# Reshaping an antibody interface with an HNH nuclease domain

The starting design is an antibody Fv, a paired heavy-chain and light-chain variable domain, modelled against an HNH nuclease domain-containing protein from Pseudomonadota. Every structure and binding outcome described here is a computational prediction, not a measurement.

Target sequence: MSRTTEAERLVVQRVGQGIFREALLAYWGGRCPMTGISDPALLRASHIVPWSQCDNDAHRLDVHNGLLLSALWDAAFDAGLVSFTDDGSVLFSSKLTPDARGVLTSCSTDKLCGLTGAHAVNLRRHRQMYGFCD

Starting design: VH: EVQLVESGGGLVQPGGSLRLSCAASGFTFDESQMHWVRQAPGKGLEWVGWIFVGTRNTNYADSVKGRFTISADTSKNTAYLQMNSLRAEDTAVYYCARAAFLLDESGVLALFIDYWGQGTLVTVSS VL: DIQMTQSPSSLSASVGDRVTITCRASQDIDDILAWYQQKPGKAPKLLIYSASSRPSGVPSRFSGSGSGTDFTLTISSLQPEDFATYYCQQGGAWRSTFGQGTKVEIK

Predicted structure:
């Protein structure tokens, strides 16, 4: 149980996150479902339940525990400034400034399509983590 | 238990069309990736394409792209392969298959086909 | 697309023999490789996933190894029910390809 074991765990984590991104790109068709942006450099593989809070490795790498979001939407979602209902309606935190909300909404759909029951389970945990109402 | 039952195969003339069905049970269909794989008589396996049922996103082998369309109906737990502009080289047994994320002992999770249907024969002949 | 090349194309072996089948990928696929067994007139069956992991119900005489580009399926003691065609498959989120197959026949 040495530094070598720690380095091996970090390498496995990085490989797992790459696999997760590739799976999300395929699942979401290479586009952010909120903005339609398809430039890979502007897309992020966003965990719904964060990597560190997942129950096990199957949960960490499940495409139903992920969204493919543009950089701004990912930052907002990861920080708990936005969330989604089970059917994909956007929820905004009161902490989000009016200017930022205006930017997020100006070129975005108002509903996230493509969600499943498995997404809903993860989204409920996201809402609970960040204090959103059901 | 997981079951996949293909139907709709038969004899069709070149240039014709045929739609195959794959009735699924024993798993949560809208959370699955479904594949079509074919095997020409006496030949090996050839991947045709897949669909992620939840988003309806698909991918296809180059040999069928533009001619074949994979779709899914979640109310019927059924995947479809619509085959248009059929050619003699499309003659094969067509399998539907489910892929699942499988976790290895190193903690890596990836998609692998873990269940296959029994196949349905499509013959394209004049 | 990633080409998968199996060797040999066929082999003859006796019950009890150790059989080794290889699969080479045209580029690095890490350990994202599966092995399937197919008997005549039947659908393929998953034998090995992630290069070396054996699903429940697959006999322990089947083992897989390798990573990167070179992979091996080994049957440690061939049984009568193991005479079949074996395929490797590279997976991944985008596209999939199969090897051309290896037919294992009774000697």
């Amino acid at each position: 149980m040495s530094r070598t074991t720690e380095a091996e765990r970090l390498v496995v984590q990085r490989v797992g996150q790459g696999i997760f991104r590739e799976a999300l790109l395929a699942y979401w068709g290479g586009r952010c479902p909120m903005t339609g942006i398809s430039d890979p450099a502007l897309l992020r593989a966003s965990h719904i339940v964060p990597w560190s809070q997942c129950d096990n490795d199957a949960h960490r790498l499940d495409v139903h525990n992920g969204l493919l979001l543009s950089a701004l939407w990912d930052a907002a979602f990861d920080a708990g400034l936005v969330s989604f209902t089970d059917d994909g309606s956007v929820l905004f935190s009161s902490k989000l400034t009016p200017d930022a909300r205006g930017v997020l909404t100006s070129c975005s759909t108002d509903k996230l399509c493509g969600l499943t029951g498995a997404h809903a389970v993860n989204l409920r945990r996201h809402r609970q983590m960040y204090g959103f109402c059901d | 238990e997981v079951q996949l039952v293909e139907s709709g195969g038969g004899l069709v003339q070149p240039g014709g069309s045929l739609r195959l069905s794959c009735a699924a049970s024993g798993f949560t269909f809208d959370e699955s990736q479904m594949h079509w794989v074919r095997q020409a008589p006496g030949k090996g396996l050839e991947w045709v394409g897949w669909i992620f049922v939840g988003t309806r996103n698909t991918n296809y082998a180059d040999s069928v792209k533009g001619r074949f369309t994979i779709s899914a109906d979640t109310s019927k737990n059924t995947a479809y392969l619509q085959m248009n502009s059929l050619r003699a080289e499309d003659t094969a047994v067509y399998y539907c298959a489910r892929a699942a994320f499988l976790l290895d002992e190193s903690g890596v999770l990836a998609l692998f086909i873990d269940y296959w249907g029994q196949g349905t024969l499509v013959t394209v002949s004049s | 697309d990633i080409q998968m090349t199996q060797s040999p194309s066929s082999l003859s072996a006796s019950v009890g023999d150790r059989v080794t089948i290889t699969c080479r990928a045209s580029q690095d696929i890490d350990d994202i490789l599966a092995w399937y067994q197919q008997k005549p007139g039947k659908a393929p069956k998953l034998l090995i996933y992630s290069a070396s992991s054996r699903p429940s119900g697959v006999p322990s005489r089947f083992s897989g190894s390798g990573s990167g580009t070179d992979f091996t399926l080994t049957i440690s003691s061939l049984q009568p029910e193991d005479f079949a065609t074996y395929y490797c498959q590279q997976g991944g989120a985008w596209r999939s390809t199969f090897g051309q197959g290896t037919k294992v026949e009774i000697k």

Numbering runs sequentially along each chain and follows no antibody numbering scheme.

The Fv sits across a helical stretch of the target and its neighbouring loops. In CDR-H2, heavy-chain Trp50, Phe52, Thr55 and Asn57 gather around target Ala26, Tyr27 and Trp28. In CDR-H3, heavy-chain Phe101, Val108 and Leu109 reach target Ile19, Ala23, Ala58, Leu61 and Val63. Heavy-chain Glu31 of CDR-H1 hydrogen-bonds to the backbone of target Ala118, and light-chain Trp94 of CDR-L3 covers target Leu25 and Ala26.

Each round mutates the current lead, the best design so far, and is judged against it.

## The helix face around target Ala26

Round 1 changes heavy-chain Trp50 to Ala. According to the prediction, this variant binds far worse than the current lead, here the starting design. The tryptophan rests against target Ala26, and with alanine no reliable binding arrangement emerges. Removing so large a ring probably leaves a gap and may also unsettle the neighbouring antibody loops.

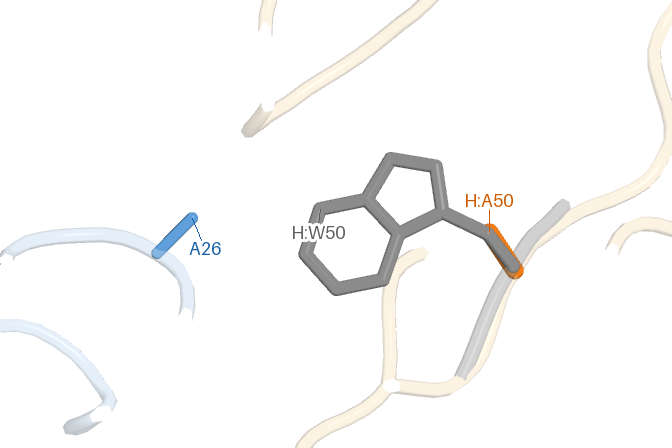
Heavy-chain Trp50 to Ala beside target Ala26, with the old side chain gray, the new one orange and the target blue. Here and below, any dashes link polar atoms that lie close in one sampled model; the text follows the consensus of the predictions, so the two can differ.

Round 2 changes light-chain Ala93 to Leu, and the predicted effect on binding is favorable. Alanine only grazes target Glu22, Ala23 and Ala26, whereas leucine settles against them. Its longer nonpolar side chain seems to fill spare room over the helix, where the small target alanines leave space to approach. This variant becomes the current lead.

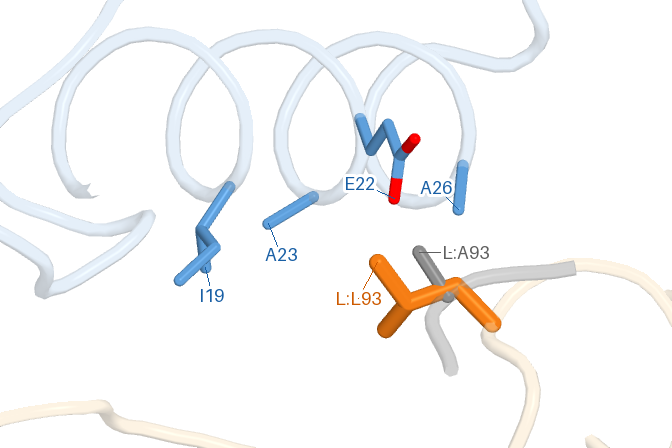
Light-chain Ala93 to Leu with target Ile19, Glu22, Ala23 and Ala26.

Round 3 changes heavy-chain Phe52 to Ile. The variant is predicted to bind far worse. Phenylalanine lies against target Ala26 and Tyr27, while the isoleucine variant cannot be placed with confidence. Both residues are hydrophobic, so the site probably depends on the reach and flat face of an aromatic ring.

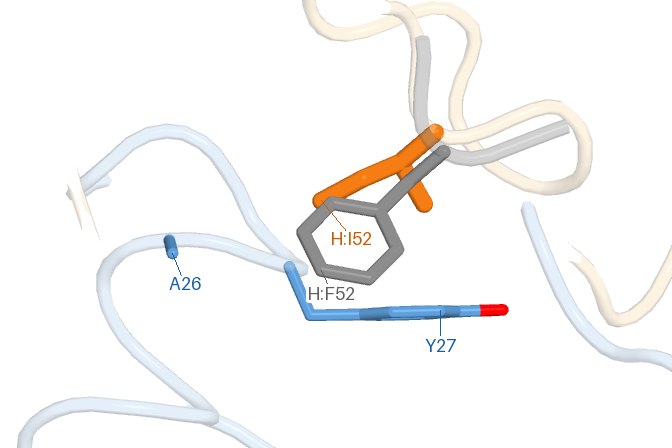
Heavy-chain Phe52 to Ile with target Ala26 and Tyr27.

Round 4 combines heavy-chain Thr55 to Phe with light-chain Leu93 to Phe. With these mutations, affinity is expected to fall sharply. In the lead, Thr55 touches target Tyr27 and Trp28 and hydrogen-bonds to the Tyr27 backbone, while Leu93 lies along the helix. The variant has no dependable modelled complex. Either ring could crowd its site, and the first also removes a hydrogen-bonding hydroxyl, but their effects cannot be separated.

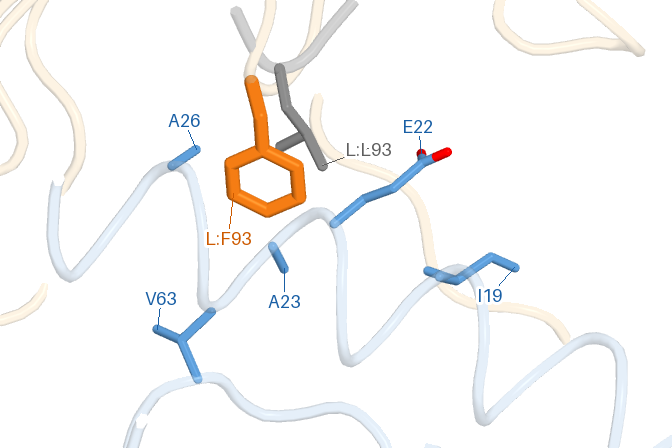
Light-chain Leu93 to Phe, laid onto the earlier design's pose, with target Ile19, Glu22, Ala23, Ala26 and Val63.

## Target Tyr27 and the patch around Leu61

Round 5 changes heavy-chain Phe52 to Trp and heavy-chain Leu109 to Phe. The model says the pair strengthens the interface. Trp52 keeps target Tyr27 and trades Ala26 for Val63, while heavy-chain Trp50 takes up contact with Ala26. Phe109 extends from target Leu61 to Asp57 and Ala58, although heavy-chain Leu103 loses touch with that aspartate. Larger rings plausibly cover more of this surface, but neither mutation can claim the gain alone. Both enter the current lead.

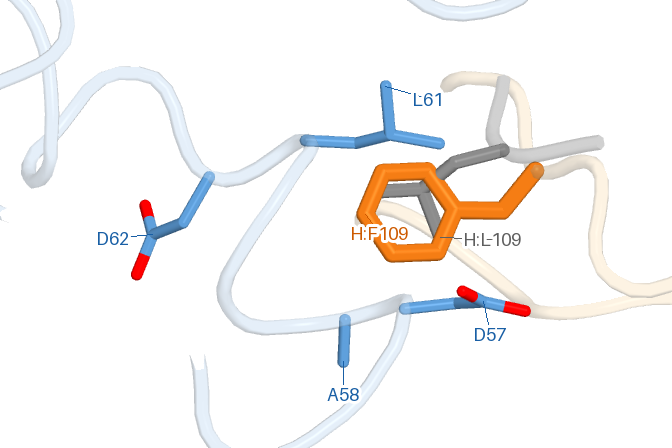
Heavy-chain Leu109 to Phe with target Asp57, Ala58, Leu61 and Asp62.

Round 6 brings heavy-chain Trp52 to Glu and heavy-chain Gly107 to Asn, a variant predicted to fall far short of the current lead. Trp52 had covered target Tyr27 and Val63, and Gly107 in CDR-H3 had only skimmed target Asp57 and Leu61. No convincing complex remains. Putting a charge against largely nonpolar side chains is a likely cost, though losing glycine's flexibility may contribute.

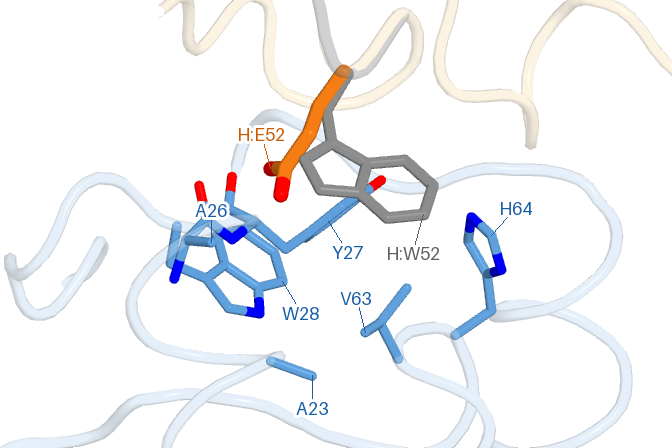
Heavy-chain Trp52 to Glu, laid onto the earlier design's pose, with target Ala26, Tyr27, Trp28 and Val63 among the residues drawn.

Round 7 changes heavy-chain Val108 to Ile and heavy-chain Phe109 to Glu. By the prediction, this variant binds worse. Like the valine, Ile108 only brushes target Ile19, now with a faint touch on Leu61 too. Glu109 still meets target Ala58 and Leu61 but loses Asp57, and heavy-chain Asn57 leaves target Gly29. A carboxylate probably suits neither the leucine nor the nearby acidic residues, although it is not tested alone.

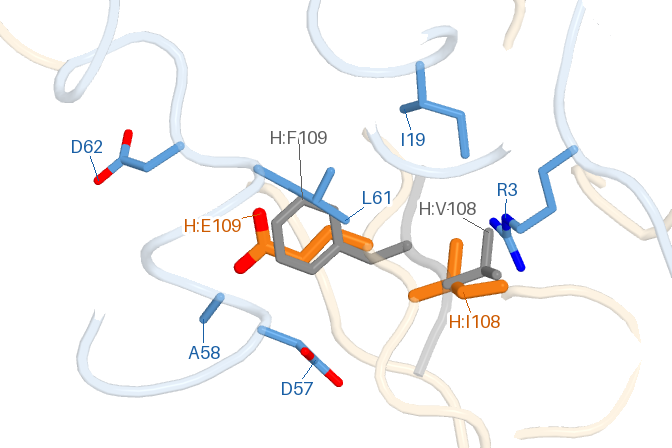
Heavy-chain Phe109 to Glu and Val108 to Ile with target Ile19, Asp57, Ala58, Leu61 and Asp62 among the residues drawn.

## The CDR-H2 turn and CDR-H3

Round 8 changes heavy-chain Gly54 to Pro, with a strongly unfavorable predicted effect. The glycine sits just within reach of target Tyr27, Gly114 and Thr116, and the proline variant finds no trustworthy placement. Since little direct contact is at stake, the likelier cause is a turn that needs a backbone shape open to glycine and closed to proline.

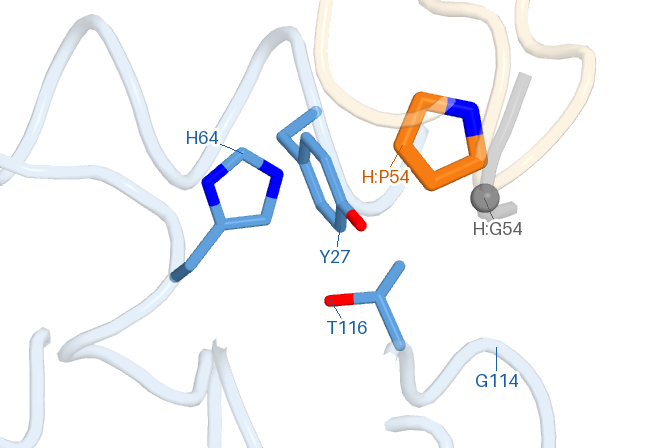
Heavy-chain Gly54 to Pro with target Tyr27, His64, Gly114 and Thr116.

Round 9 makes four heavy-chain mutations: Thr55 to Pro, Phe101 to Leu, Leu102 to Ile and Asp104 to Ser. The variant is predicted to bind far better. Pro55 stays against target Tyr27 and Trp28 without threonine's hydrogen bond, and Leu101 keeps the contact with target Val63. Positions 102 and 104 have no lasting target contact before or after.

The surrounding interface shifts as well. Heavy-chain Asp30 gains a hydrogen bond to the backbone of target Gly117, heavy-chain Asn57 reaches target Trp28, and heavy-chain Phe109 exchanges target Ala58 for Ile19. Heavy-chain Trp50 and Trp52 give up target Ala26 and Val63, respectively. Proline may hold the turn in a useful shape, but the CDR-H3 mutations could also reseat the Fv. All four are carried forward in the current lead.

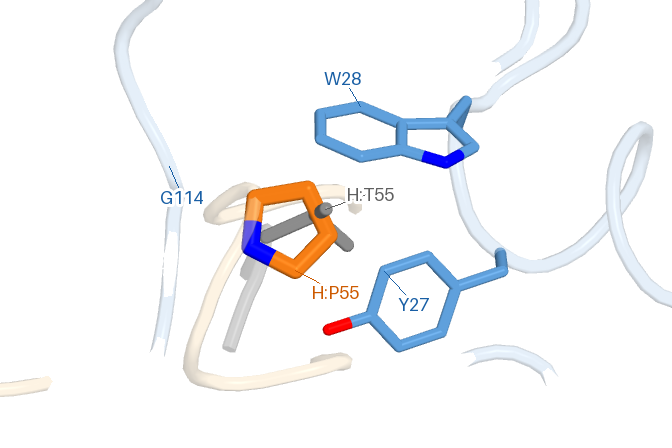
Heavy-chain Thr55 to Pro with target Tyr27, Trp28 and Gly114.

Round 10 pairs heavy-chain Phe109 to Val with light-chain Trp94 to Met. Affinity will probably decrease, the model indicates. Val109 keeps target Ile19 and Leu61 but misses Ala23, and Met94 keeps target Ala26 but misses Leu25. The hydrogen bond from heavy-chain Asp30 also disappears. Heavy-chain Trp52 and Leu103 and light-chain Leu93 pick up contacts with target Val63, Leu61 and Ala23, respectively, but these apparently cannot make up for the lost rings.

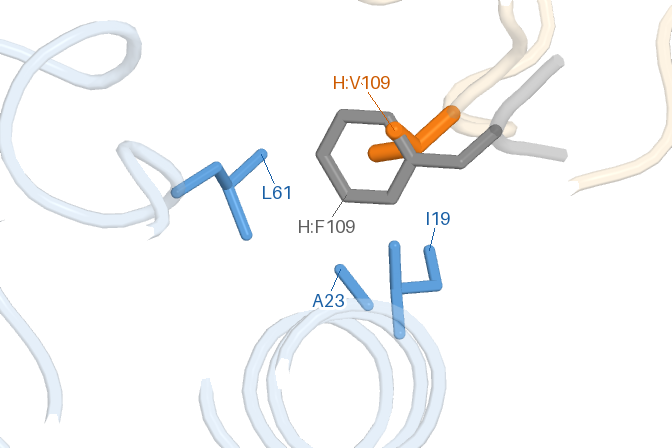
Heavy-chain Phe109 to Val with target Ile19, Ala23 and Leu61.

## Target Trp28 and the neighbouring loops

Round 11 changes heavy-chain Pro55 to Leu, which the model says greatly weakens the interface. Leucine still touches target Tyr27 and Trp28, so the local contacts do not explain the drop. Nearby, heavy-chain Asn57 gains a hydrogen bond to the target Tyr27 backbone but loses Trp28 and Gly29, while light-chain Leu93 shifts from target Glu22 to Ala26. Proline may matter chiefly for how it positions its neighbours.

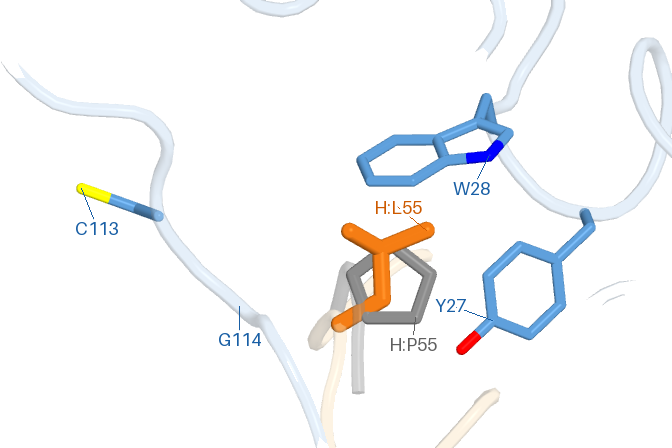
Heavy-chain Pro55 to Leu with target Tyr27, Trp28, Cys113 and Gly114.

Round 12 changes heavy-chain Pro55 to Lys, giving a binder expected to perform far below the current lead. Lysine retains target Tyr27 and Trp28 and adds a hydrogen bond from its own backbone to Tyr27, while heavy-chain Trp52 regains target Val63. However, heavy-chain Asp30 loses its hydrogen bond and heavy-chain Asn57 again loses target Trp28. Since both leucine and lysine fare poorly, compactness and backbone restraint probably matter more here than charge.

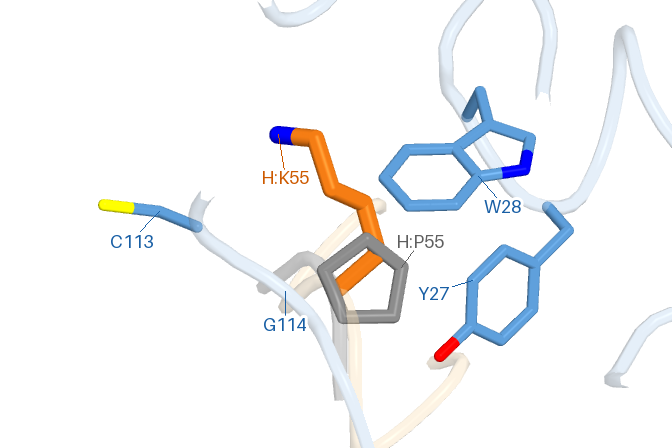
Heavy-chain Pro55 to Lys with target Tyr27, Trp28, Cys113 and Gly114.

Round 13 combines heavy-chain Asp30 to Tyr and Asn57 to Tyr with light-chain Leu93 to Met and Trp94 to Ile. According to the prediction, it binds far worse. In the lead, Asp30 and Asn57 hydrogen-bond to the backbone of target Gly117 and Ala26, respectively, while Leu93 meets target Glu22 and Trp94 covers Leu25 and Ala26. The variant yields no credible binding arrangement. Bulky tyrosines may not fit where short polar groups approach the backbone, but any of the mutations could be responsible.

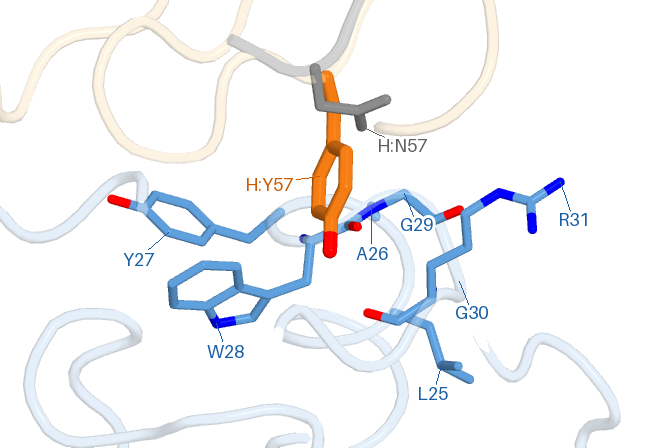
Heavy-chain Asn57 to Tyr, laid onto the earlier design's pose, with target Ala26, Tyr27, Trp28 and Gly29 among the residues drawn.

Round 14 changes heavy-chain Gly54 to Glu, and the computed effect is unfavorable. Glutamate makes firmer contact with target Gly114 and Thr116 than glycine does, yet heavy-chain Asp30 loses its hydrogen bond and heavy-chain Asn57 loses target Trp28. As with proline, replacing this glycine may distort the turn, so extra local contact comes at a cost elsewhere.

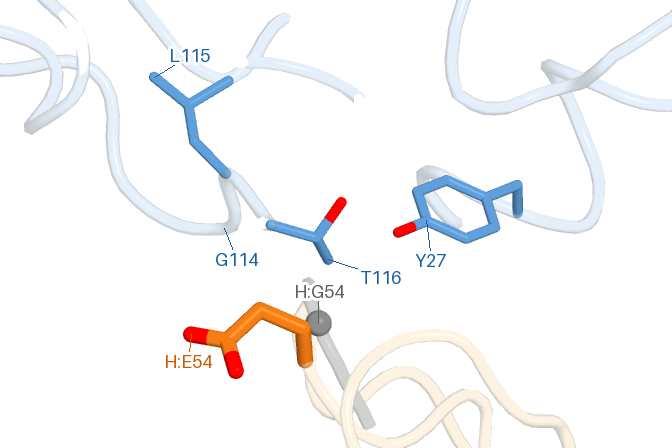
Heavy-chain Gly54 to Glu with target Tyr27, Gly114, Leu115 and Thr116.

Round 15 combines heavy-chain Glu31 to Asp, Asn57 to Asp and Phe109 to Tyr with light-chain Trp94 to Gly. The variant is predicted to bind far worse, and its position on the target is uncertain. Shortening Glu31, which lies against target His64, Thr116 and Ala118, may put the Ala118 backbone out of reach. Aspartate lacks the side-chain donor that Asn57 can offer the target Ala26 backbone. Tyr109 brings a hydroxyl toward nonpolar target Ile19, Ala23 and Leu61, and Gly94 removes the ring over target Leu25 and Ala26. Each is a plausible cost, and none is isolated.

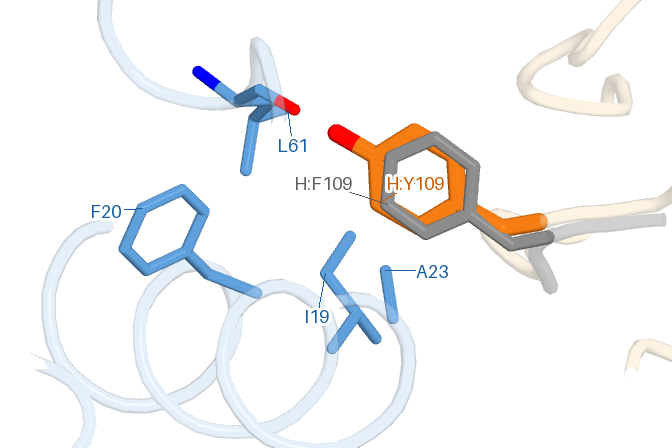
Heavy-chain Phe109 to Tyr, laid onto the earlier design's pose, with target Ile19, Phe20, Ala23 and Leu61.

## The assembled interface

The best design overall comes from round 9. It carries light-chain Leu93 and heavy-chain Trp52, Pro55, Leu101, Ile102, Ser104 and Phe109. It is predicted to bind far better than the starting design, with a confidently modelled interface.

Final design: VH: EVQLVESGGGLVQPGGSLRLSCAASGFTFDESQMHWVRQAPGKGLEWVGWIWVGPRNTNYADSVKGRFTISADTSKNTAYLQMNSLRAEDTAVYYCARAALILSESGVFALFIDYWGQGTLVTVSS VL: DIQMTQSPSSLSASVGDRVTITCRASQDIDDILAWYQQKPGKAPKLLIYSASSRPSGVPSRFSGSGSGTDFTLTISSLQPEDFATYYCQQGGLWRSTFGQGTKVEIK

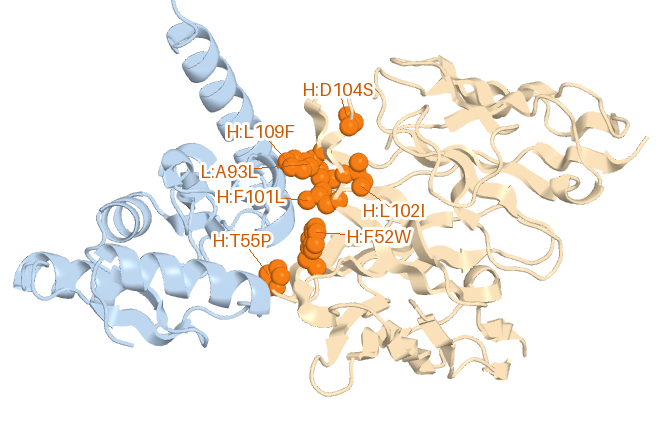
The final complex, with the target pale blue, the binder pale orange and the side chains that differ from the start as orange spheres.

## What this target wants from a binder

The predictions favor broad nonpolar cover over the target helix. That means an aromatic ring at heavy-chain 52 against target Tyr27, phenylalanine at heavy-chain 109 across target Ile19, Ala23 and Leu61, and tryptophan at light-chain 94 over target Leu25 and Ala26, though the last two are only tested alongside other mutations. Leucines at light-chain 93 and heavy-chain 101 and 103 complete the cover. Heavy-chain Trp50 is worth keeping even without a steady contact in the final model.

In the CDR-H2 turn, the predictions favor glycine at heavy-chain 54 and proline at 55. Around this core, they favor retaining heavy-chain Asp30, Glu31 and Asn57, whose polar side chains reach the target backbone at Gly117, Ala118 and Ala26.

They weigh against shrinking the aromatic residues, placing acids at heavy-chain 52 or 109, and putting longer side chains into the turn. A new contact appears to help only when the rest of the interface stays well seated.